Q: The target is an N-acetyltransferase family protein from Bacillaceae: MSVYVSQKSNGKGIGSTLLQHLIEVSEKNGYWMLQGGIFPENTRSLLLHKKCGFREVGRRERIGKMDGVWRDTILVERRSSKVGIT
The starting binder is an antibody Fv, numbered sequentially along each chain: VH: QVQLKESGPGLVAPSQSLSITCTVSGFLLTSSIVNWIRQPPGKGLEWLGMIFPLGGTLYNSALKSRLSITKDNSKSQVFLKMNSLQTDDTARYYCARIDVSTRTGDALDYWGQGTLVTVSA VL: DIQMTQTTSSLSASLGDRVTISCRASHDIFDDLNWYQQKPDGTLKLLIYYADNLHSGVPSRFSGSGSGTDYSLTISNLEQEDVATYFCQQNLDVTRTFGGGTKLEIK

Predicted structure:
């Protein structure tokens, strides 16, 4: 069971505290996986997710078109150590 | 009206435990993150830890072994416990909130007045 | 662990002055920087969040600026009520850290 979360490149997305709160809520609701797509230039969000236990899975090339430009995203994910163990 | 107020013992002997209560009003503990911060006399601010709406906690790693943060949502109270007090734990202790629904990010948007705790024999 | 430095610990100015208080982070904090005001009685209030956003109810003579590792709080047209100690604080790390504070006095 997983939940997909999308992050924008504007630099004012989710903070570290709210991301930790999302993790807490997701585990309480039985989700064992959180995934997100982060624009490569959003270095703040990439660092923030890494500090909260997400790992970079890979870069998805030109996966969507926004404002006339094809955009890459970095796929990040966090596997819960508490939910979905057996 | 959002308010936080700390209540503590004032004076505590070394090696004993500190217990401080933060009583909140004007918001729910189920929708806010409450932080504890201290300030030794004449010094700066030191973050101690926080408690999340669902009861999870994070602590300052340097102090983690001595700290416990708990709460009672129905009484609108958050509790700080610190074990093995020493004289350098003398400080003004504050509680402050982060509102999970606000656009102020992770900022501590409202603070209690703080309560002075002196650790002295 | 991100260290926050306010090299000026104490600052004296006249009413009506424009005052700038500096804050430096040991690492890029991507504008994840707040400013707090501590009055002489010890009470604390949020002034600025995300480097340059004014908190509700804060006078417009306060402003924040900066990026990367270097940030500033500016008070234009200094008033007597602005006598306080000003702290910067970063939120990029889960462990919050504060600058050492800058005490502002009138004359």
């Amino acid at each position: 069971m997983s939940v997909y979360v999308s992050q924008k490149s504007n630099g004012k997305g989710i903070g570290s505290t709210l991301l930790q709160h999302l993790i807490e809520v997701s585990e309480k609701n039985g989700y064992w996986m959180l995934q997100g797509g982060i624009f490569p230039e959003n270095t703040r969000s990439l660092l923030l997710h890494k500090k909260c236990g997400f790992r970079e899975v890979g870069r998805r090339e030109r996966i969507g078109k926004m404002d006339g430009v094809w955009r890459d995203t970095i796929l990040v994910e966090r596997r819960s150590s508490k939910v979905g163990i057996t | 009206q959002v308010q936080l107020k700390e209540s503590g013992p004032g004076l505590v002997a070394p090696s004993q435990s500190l217990s401080i209560t933060c009583t909140v009003s004007g918001f729910l503990l189920t929708s806010s993150i409450v932080n504890w911060i201290r300030q030794p006399p004449g010094k700066g601010l030191e973050w101690l830890g926080m408690i999340f709406p669902l009861g999870g906690t994070l602590y300052n790693s340097a102090l983690k072994s001595r700290l416990s943060i708990t709460k009672d949502n129905s009484k609108s109270q958050v509790f700080l416990k610190m074990n093995s007090l020493q004289t350098d734990d003398t400080a003004r202790y504050y509680c402050a909130r982060i509102d999970v629904s606000t656009r102020t990010g992770d900022a501590l948007d409202y603070w209690g007045q703080g309560t002075l705790v002196t650790v002295s024999a | 662990d991100i260290q926050m430095t306010q090299t000026t610990s104490s600052l004296s100015a006249s009413l009506g002055d424009r005052v700038t208080i500096s804050c430096r982070a040991s690492h890029d904090i991507f504008d994840d920087l707040n400013w707090y005001q501590q009055k002489p009685d010890g009470t604390l209030k949020l002034l600025i969040y995300y480097a340059d956003n004014l908190h509700s109810g804060v006078p417009s003579r306060f402003s924040g600026s900066g990026s990367g590792t270097d940030y500033s709080l500016t008070i234009s047209n200094l008033e007597q009520e602005d006598v306080a100690t000003y702290f910067c604080q970063q939120n990029l790390d889960v462990t919050r850290t504060f600058g050492g504070g800058t005490k502002l006095e009138i004359k």
Where do they meet?

A: The site is mostly helical. The heavy chain covers the target's T17 to K28, while the light chain reaches S16, T17 and the stretch from T43 to K51. Every structure and outcome here is a computed prediction, not a laboratory measurement. Each trial is compared with the parent, the best design so far.

Q: The first trial combines heavy-chain F52R/G56Y with light-chain L92V/D93L. The original residues touch, respectively, target T17, Q20, H21 and E24; E24; L47; and K51. Is the variant worth pursuing?

A: No, it is predicted to bind far worse. No reliable pose emerges, so the cause stays open.

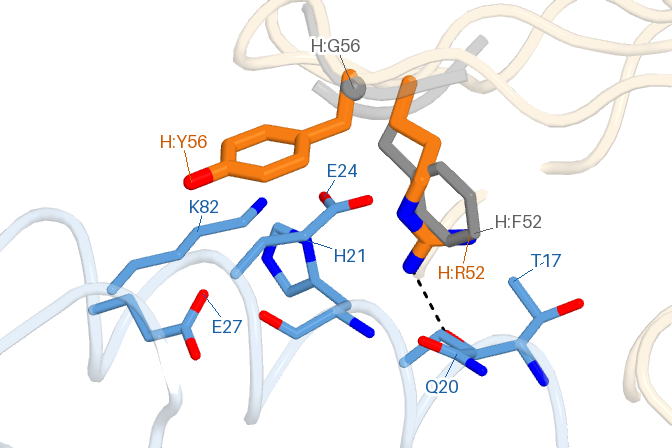
Heavy-chain F52R/G56Y near target T17, Q20, H21 and E24, with old side chains gray, new ones orange and target residues blue. Here and below, any dashes link polar atoms that lie close in one sampled model; only those that persist from model to model count as bonds in the text.

Q: Heavy-chain L54 lies against target E24, V25 and K28. Light-chain F30 rests on target T43 and R44, while D32 and D93 form salt bridges to R44 and K51. Is binding worse or better with heavy-chain L54F plus light-chain F30I/D32F/D93Y?

A: Worse, by prediction, with an uncertain pose. Removing both acids that face basic target residues may contribute.

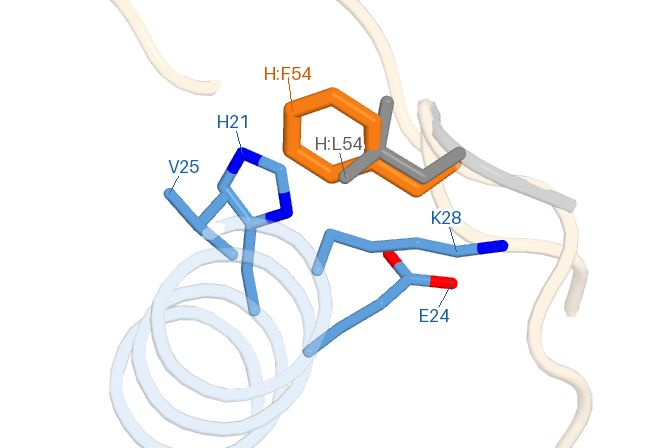
Heavy-chain L54F, laid onto the parent's pose, near target E24, V25 and K28.

Q: Heavy-chain P53 touches target H21, and heavy-chain D106 hydrogen-bonds to target S16 and T17. Would heavy-chain P53R/L54I/D106L with light-chain L92V tighten or loosen the grip?

A: Loosen it greatly, the prediction says, leaving no dependable pose. Leucine cannot make the aspartate's hydrogen bonds, though that is only one suspect.

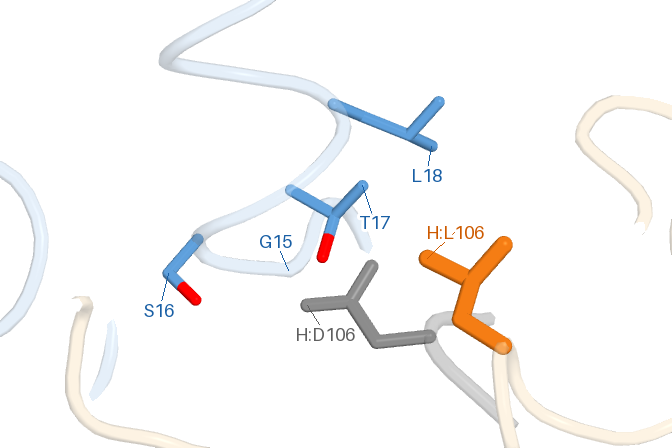
Heavy-chain D106L beside target G15, S16, T17 and L18.

Q: Light-chain F30M/V94I replaces the ring on target T43 and R44 and a valine that grazes S16 and Q20. Is binding gained or reduced?

A: Reduced, as modelled. The methionine keeps the ring's partners, and the isoleucine only brushes target Q20 and K51. The contacts don't explain the loss.

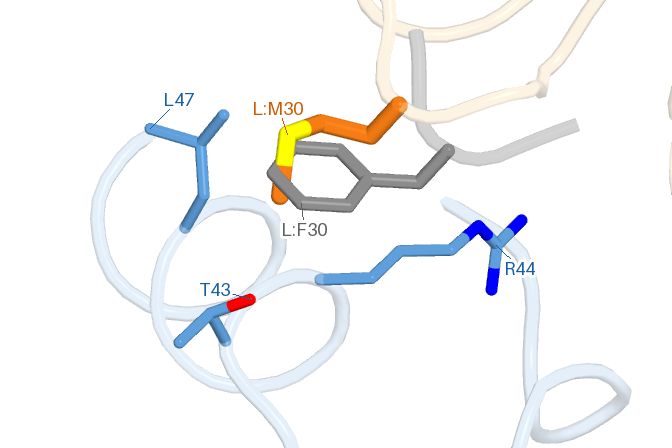
Light-chain F30M near target T43, R44 and L47.

Q: Light-chain L92 sits against target L47. What does L92T alone do to binding?

A: It weakens predicted binding. Threonine only skims target S16, L47 and L48, and is probably too short and polar to replace a leucine-to-leucine contact.

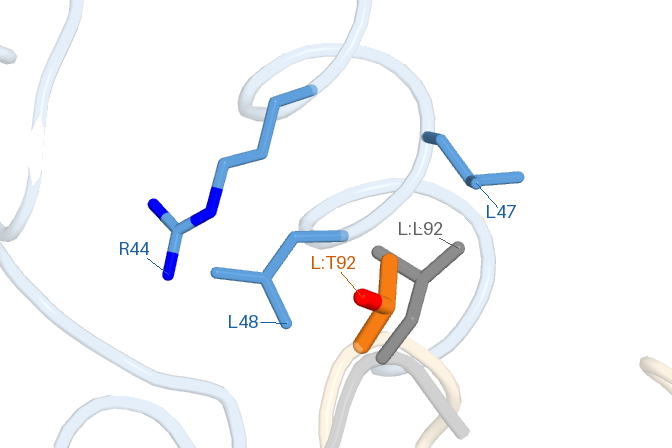
Light-chain L92T near target R44, L47 and L48.

Q: Heavy-chain M50 grazes target T17, L58 touches Q20, and V100 meets L18 and H21. Is heavy-chain M50H/L58T/V100Y worth pursuing, together with light-chain F30H, which replaces the ring on target T43 and R44?

A: Not for binding, which is predicted to be about the same. The tyrosine hydrogen-bonds to the backbone of target L18 but leaves H21, and packing on T17, Q20 and T43 thins. Gains and losses may cancel.

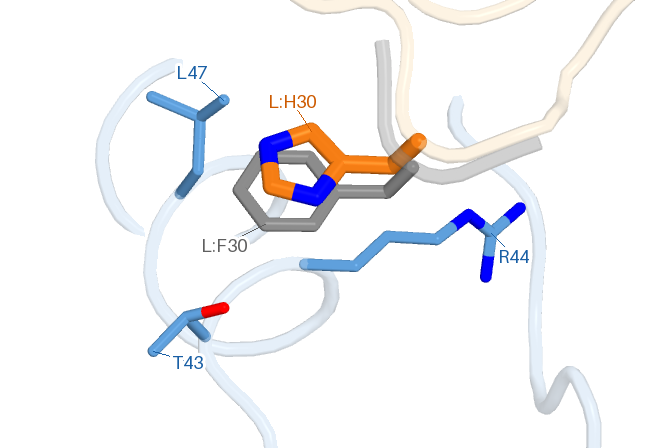
Light-chain F30H near target T43, R44 and L47.

Q: Heavy-chain I33 and P53 touch target T17 and H21. Is binding worse or better with heavy-chain I33V/P53L plus light-chain F30M/L92S, at the T43, R44 and L47 patch?

A: Far worse in the prediction, with no trustworthy pose. Serine at light-chain 92 may share threonine's shortcoming, but it isn't tested alone.

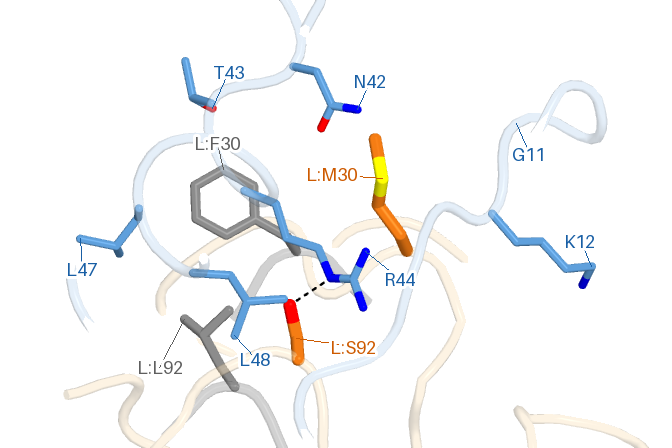
Light-chain L92S/F30M near target T43, R44, L47 and L48.

Q: Heavy-chain L54K and light-chain L92M replace the leucines facing target E24, V25 and K28, and target L47. Would they tighten or loosen the grip?

A: The modelled grip loosens, and the binder shifts. The methionine moves to target Q20 and K51, while the lysine finds no lasting partner. An acid nearby does not guarantee a salt bridge.

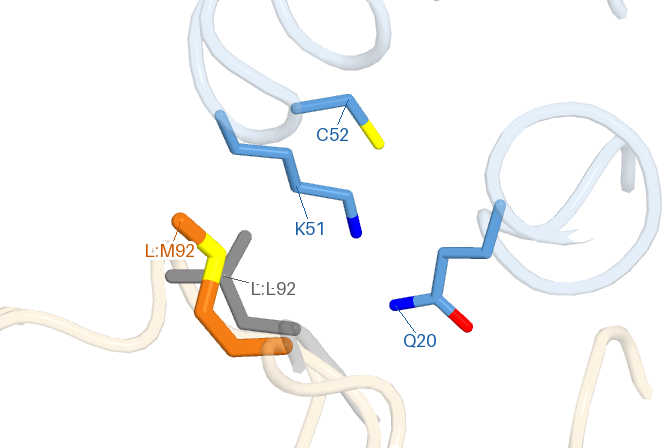
Light-chain L92M near target Q20, K51 and C52, with the old binder laid onto the new pose.

Q: Heavy-chain F52 spans target T17, Q20, H21 and E24, and light-chain Y50 brushes target G13 and R44. Is binding gained or reduced with heavy-chain F52I and light-chain Y50E?

A: Predicted binding is reduced. The glutamate pairs with target K12, but the isoleucine keeps only E24. The ring's broad coverage of the helix probably outweighs the new salt bridge.

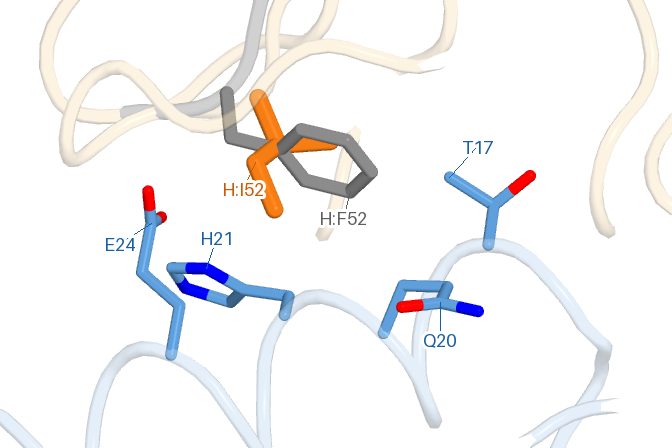
Heavy-chain F52I facing target T17, Q20, H21 and E24.

Q: Light-chain D32 forms a salt bridge with target R44. What does D32N do?

A: It weakens computed binding, and the pose becomes uncertain. Asparagine is similar in shape but neutral, so the charge is probably what counts.

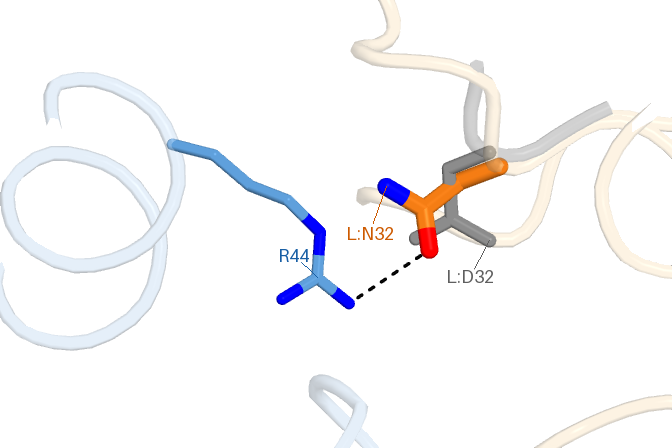
Light-chain D32N beside target R44.

Q: Heavy-chain F52Y/L54W enlarges two residues lining the target helix from T17 to K28. Is this variant worth pursuing?

A: No, expected binding is far worse, and no pose is convincing. Crowding is plausible, though neither mutation can be singled out.

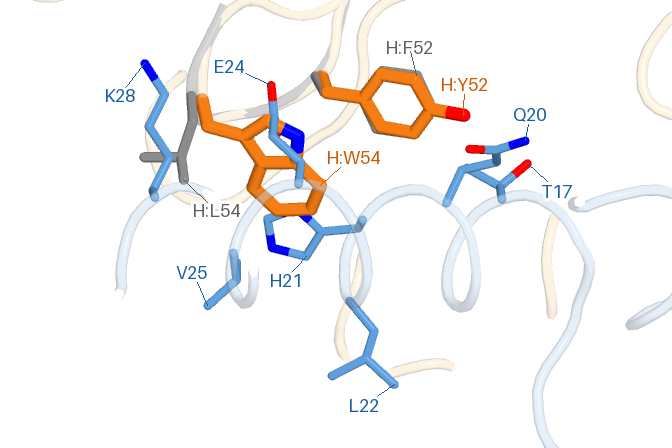
Heavy-chain F52Y/L54W, laid onto the parent's pose, near target Q20, H21, E24, V25 and K28.

Q: Is binding worse or better with heavy-chain L54N, opposite target E24, V25 and K28, plus light-chain Y50W, at a slight contact with G13 and R44?

A: Worse, as predicted, without a settled pose. Asparagine may suit target V25 poorly, but the tryptophan could also be responsible.

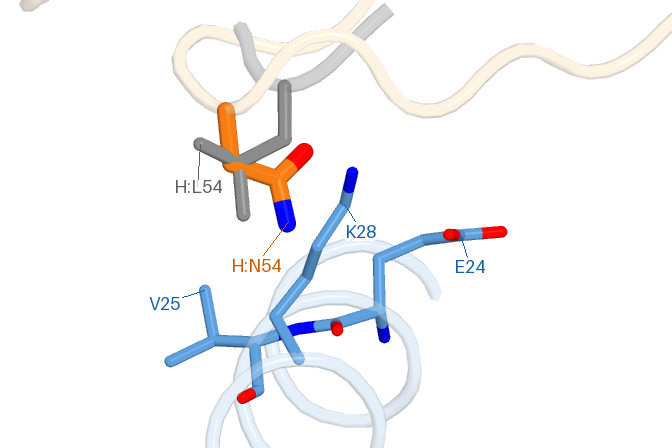
Heavy-chain L54N near target E24, V25 and K28.

Q: Heavy-chain I33 touches target T17, and V100 touches L18 and H21. Would heavy-chain I33V/V100I tighten or loosen the grip?

A: Tighten it, according to the prediction, and this becomes the parent. The valine keeps target T17, and the isoleucine keeps H21 but not L18. A subtly better fit is possible, though the contacts don't show why or which mutation helps.

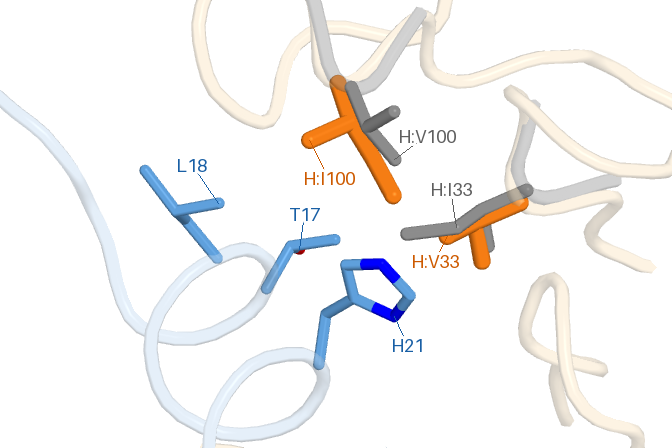
Heavy-chain I33V/V100I near target T17, L18 and H21.

Q: In the heavy chain, P53 touches target H21, L54 covers E24, V25 and K28, I98 meets T17, and R103 has no regular partner. Is binding gained or reduced with P53A/L54Y/I98W/R103P?

A: Sharply reduced in the model, with no credible pose. Larger rings and a relocated proline could each disturb the loops.

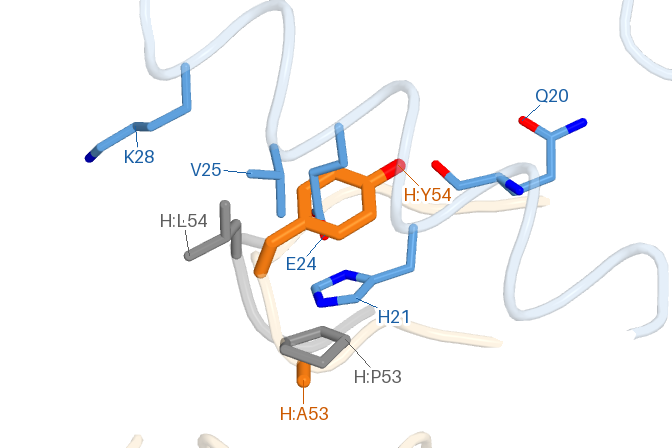
Heavy-chain P53A/L54Y, laid onto the parent's pose, near target H21, E24, V25 and K28.

Q: Heavy-chain I100 rests on target H21, and light-chain D93 pairs with target K51. What does heavy-chain I100L with light-chain D93G do?

A: Nothing notable; predicted binding holds steady, and the parent stays. The leucine reaches target T17, L18 and H21, while the glycine gives up the salt bridge. Either the effects offset each other or both are small.

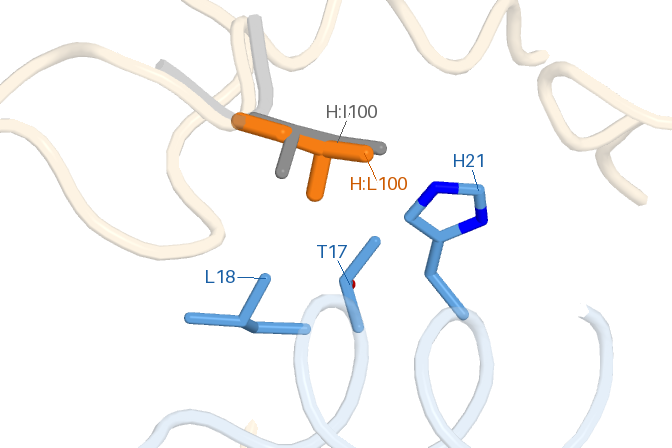
Heavy-chain I100L near target T17, L18 and H21.

Q: Heavy-chain G56 makes a backbone hydrogen bond to target E24. Is the G56T variant worth pursuing?

A: Yes, it is predicted to bind better and is carried forward. Threonine keeps that bond, adds another from its hydroxyl, and nestles against E24. This likely outweighs the loss of a backbone bond from heavy-chain G55.

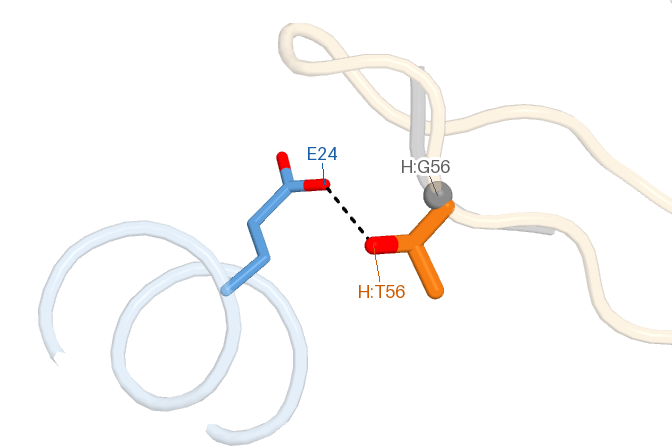
Heavy-chain G56T beside target E24.

Q: Heavy-chain T56 now holds target E24, and I98 touches T17. Is binding worse or better with heavy-chain T56I/I98L?

A: Worse, as computed. Both residues still touch their partners, but isoleucine has no hydroxyl to offer E24. That supports a role for threonine's hydrogen bond, although I98L may contribute.

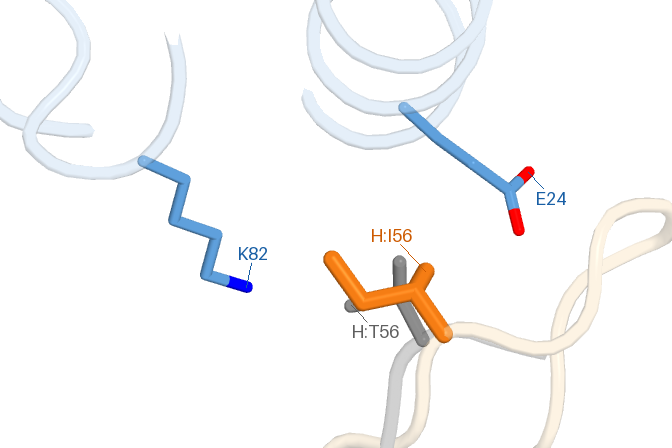
Heavy-chain T56I near target E24 and K82.

Q: Heavy-chain L28 makes no consistent contact. Light-chain F30 lies on target T43 and R44, while N91 and V94 just graze S16 and Q20, respectively. Would heavy-chain L28S with light-chain F30Y/N91V/V94L tighten or loosen the grip?

A: It is expected to tighten it, and all four are kept. In the light chain, Y30 retains the ring's contacts and gains a backbone hydrogen bond with target K12, V91 makes one with S16, and L94 settles against S16, Q20 and C52. Light-chain D32 also pairs with K12. Heavy-chain S28 stays clear of the target, and a few other heavy-chain contacts fade. Broader light-chain contact probably explains the gain, but no mutation is isolated.

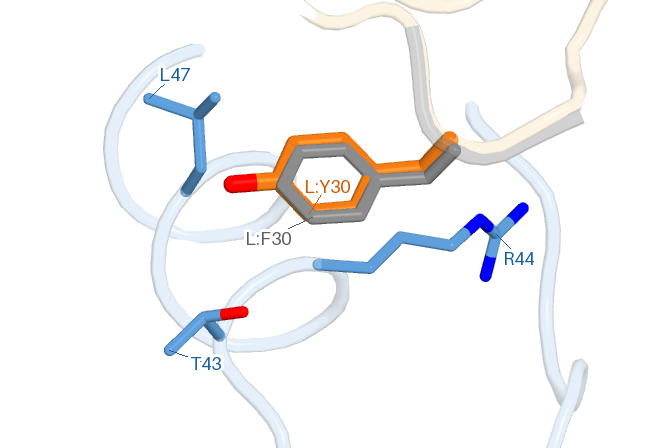
Light-chain F30Y near target T43, R44 and L47.

Q: Which design is best overall?

A: The one carrying heavy-chain L28S/I33V/G56T/V100I and light-chain F30Y/N91V/V94L. It is predicted to bind far better than the start, with a confidently modelled interface.
Its sequence is: VH: QVQLKESGPGLVAPSQSLSITCTVSGFSLTSSVVNWIRQPPGKGLEWLGMIFPLGTTLYNSALKSRLSITKDNSKSQVFLKMNSLQTDDTARYYCARIDISTRTGDALDYWGQGTLVTVSA VL: DIQMTQTTSSLSASLGDRVTISCRASHDIYDDLNWYQQKPDGTLKLLIYYADNLHSGVPSRFSGSGSGTDYSLTISNLEQEDVATYFCQQVLDLTRTFGGGTKLEIK

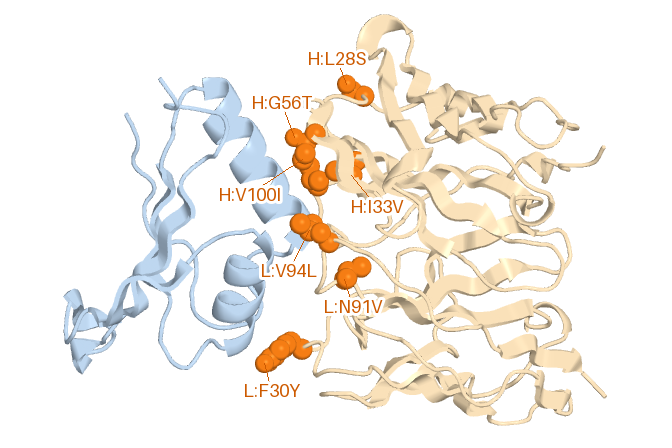
The final complex, with the target pale blue, the binder pale orange and side chains that differ from the start as orange spheres.

Q: What does this target want from a binder?

A: Along the target helix from T17 to K28, the predictions favor phenylalanine at heavy-chain 52, proline at 53, leucine at 54 and aliphatic side chains at 33, 98 and 100. They also favor well-placed polar groups: threonine at heavy-chain 56 for target E24, and heavy-chain D106 and light-chain R96 for target S16 and T17.

In the light chain, they favor an acid at 32 for target R44 and K12, an aromatic ring at 30, and leucines at 92 and 94. The salt bridge from light-chain D93 to target K51 looks more negotiable.

Single mutations argue against neutralizing light-chain D32 or putting a small polar residue at light-chain 92. Every variant that replaces heavy-chain F52, P53, L54 or D106 also has weaker predicted binding, but always alongside other mutations, so the case for leaving those alone is less direct.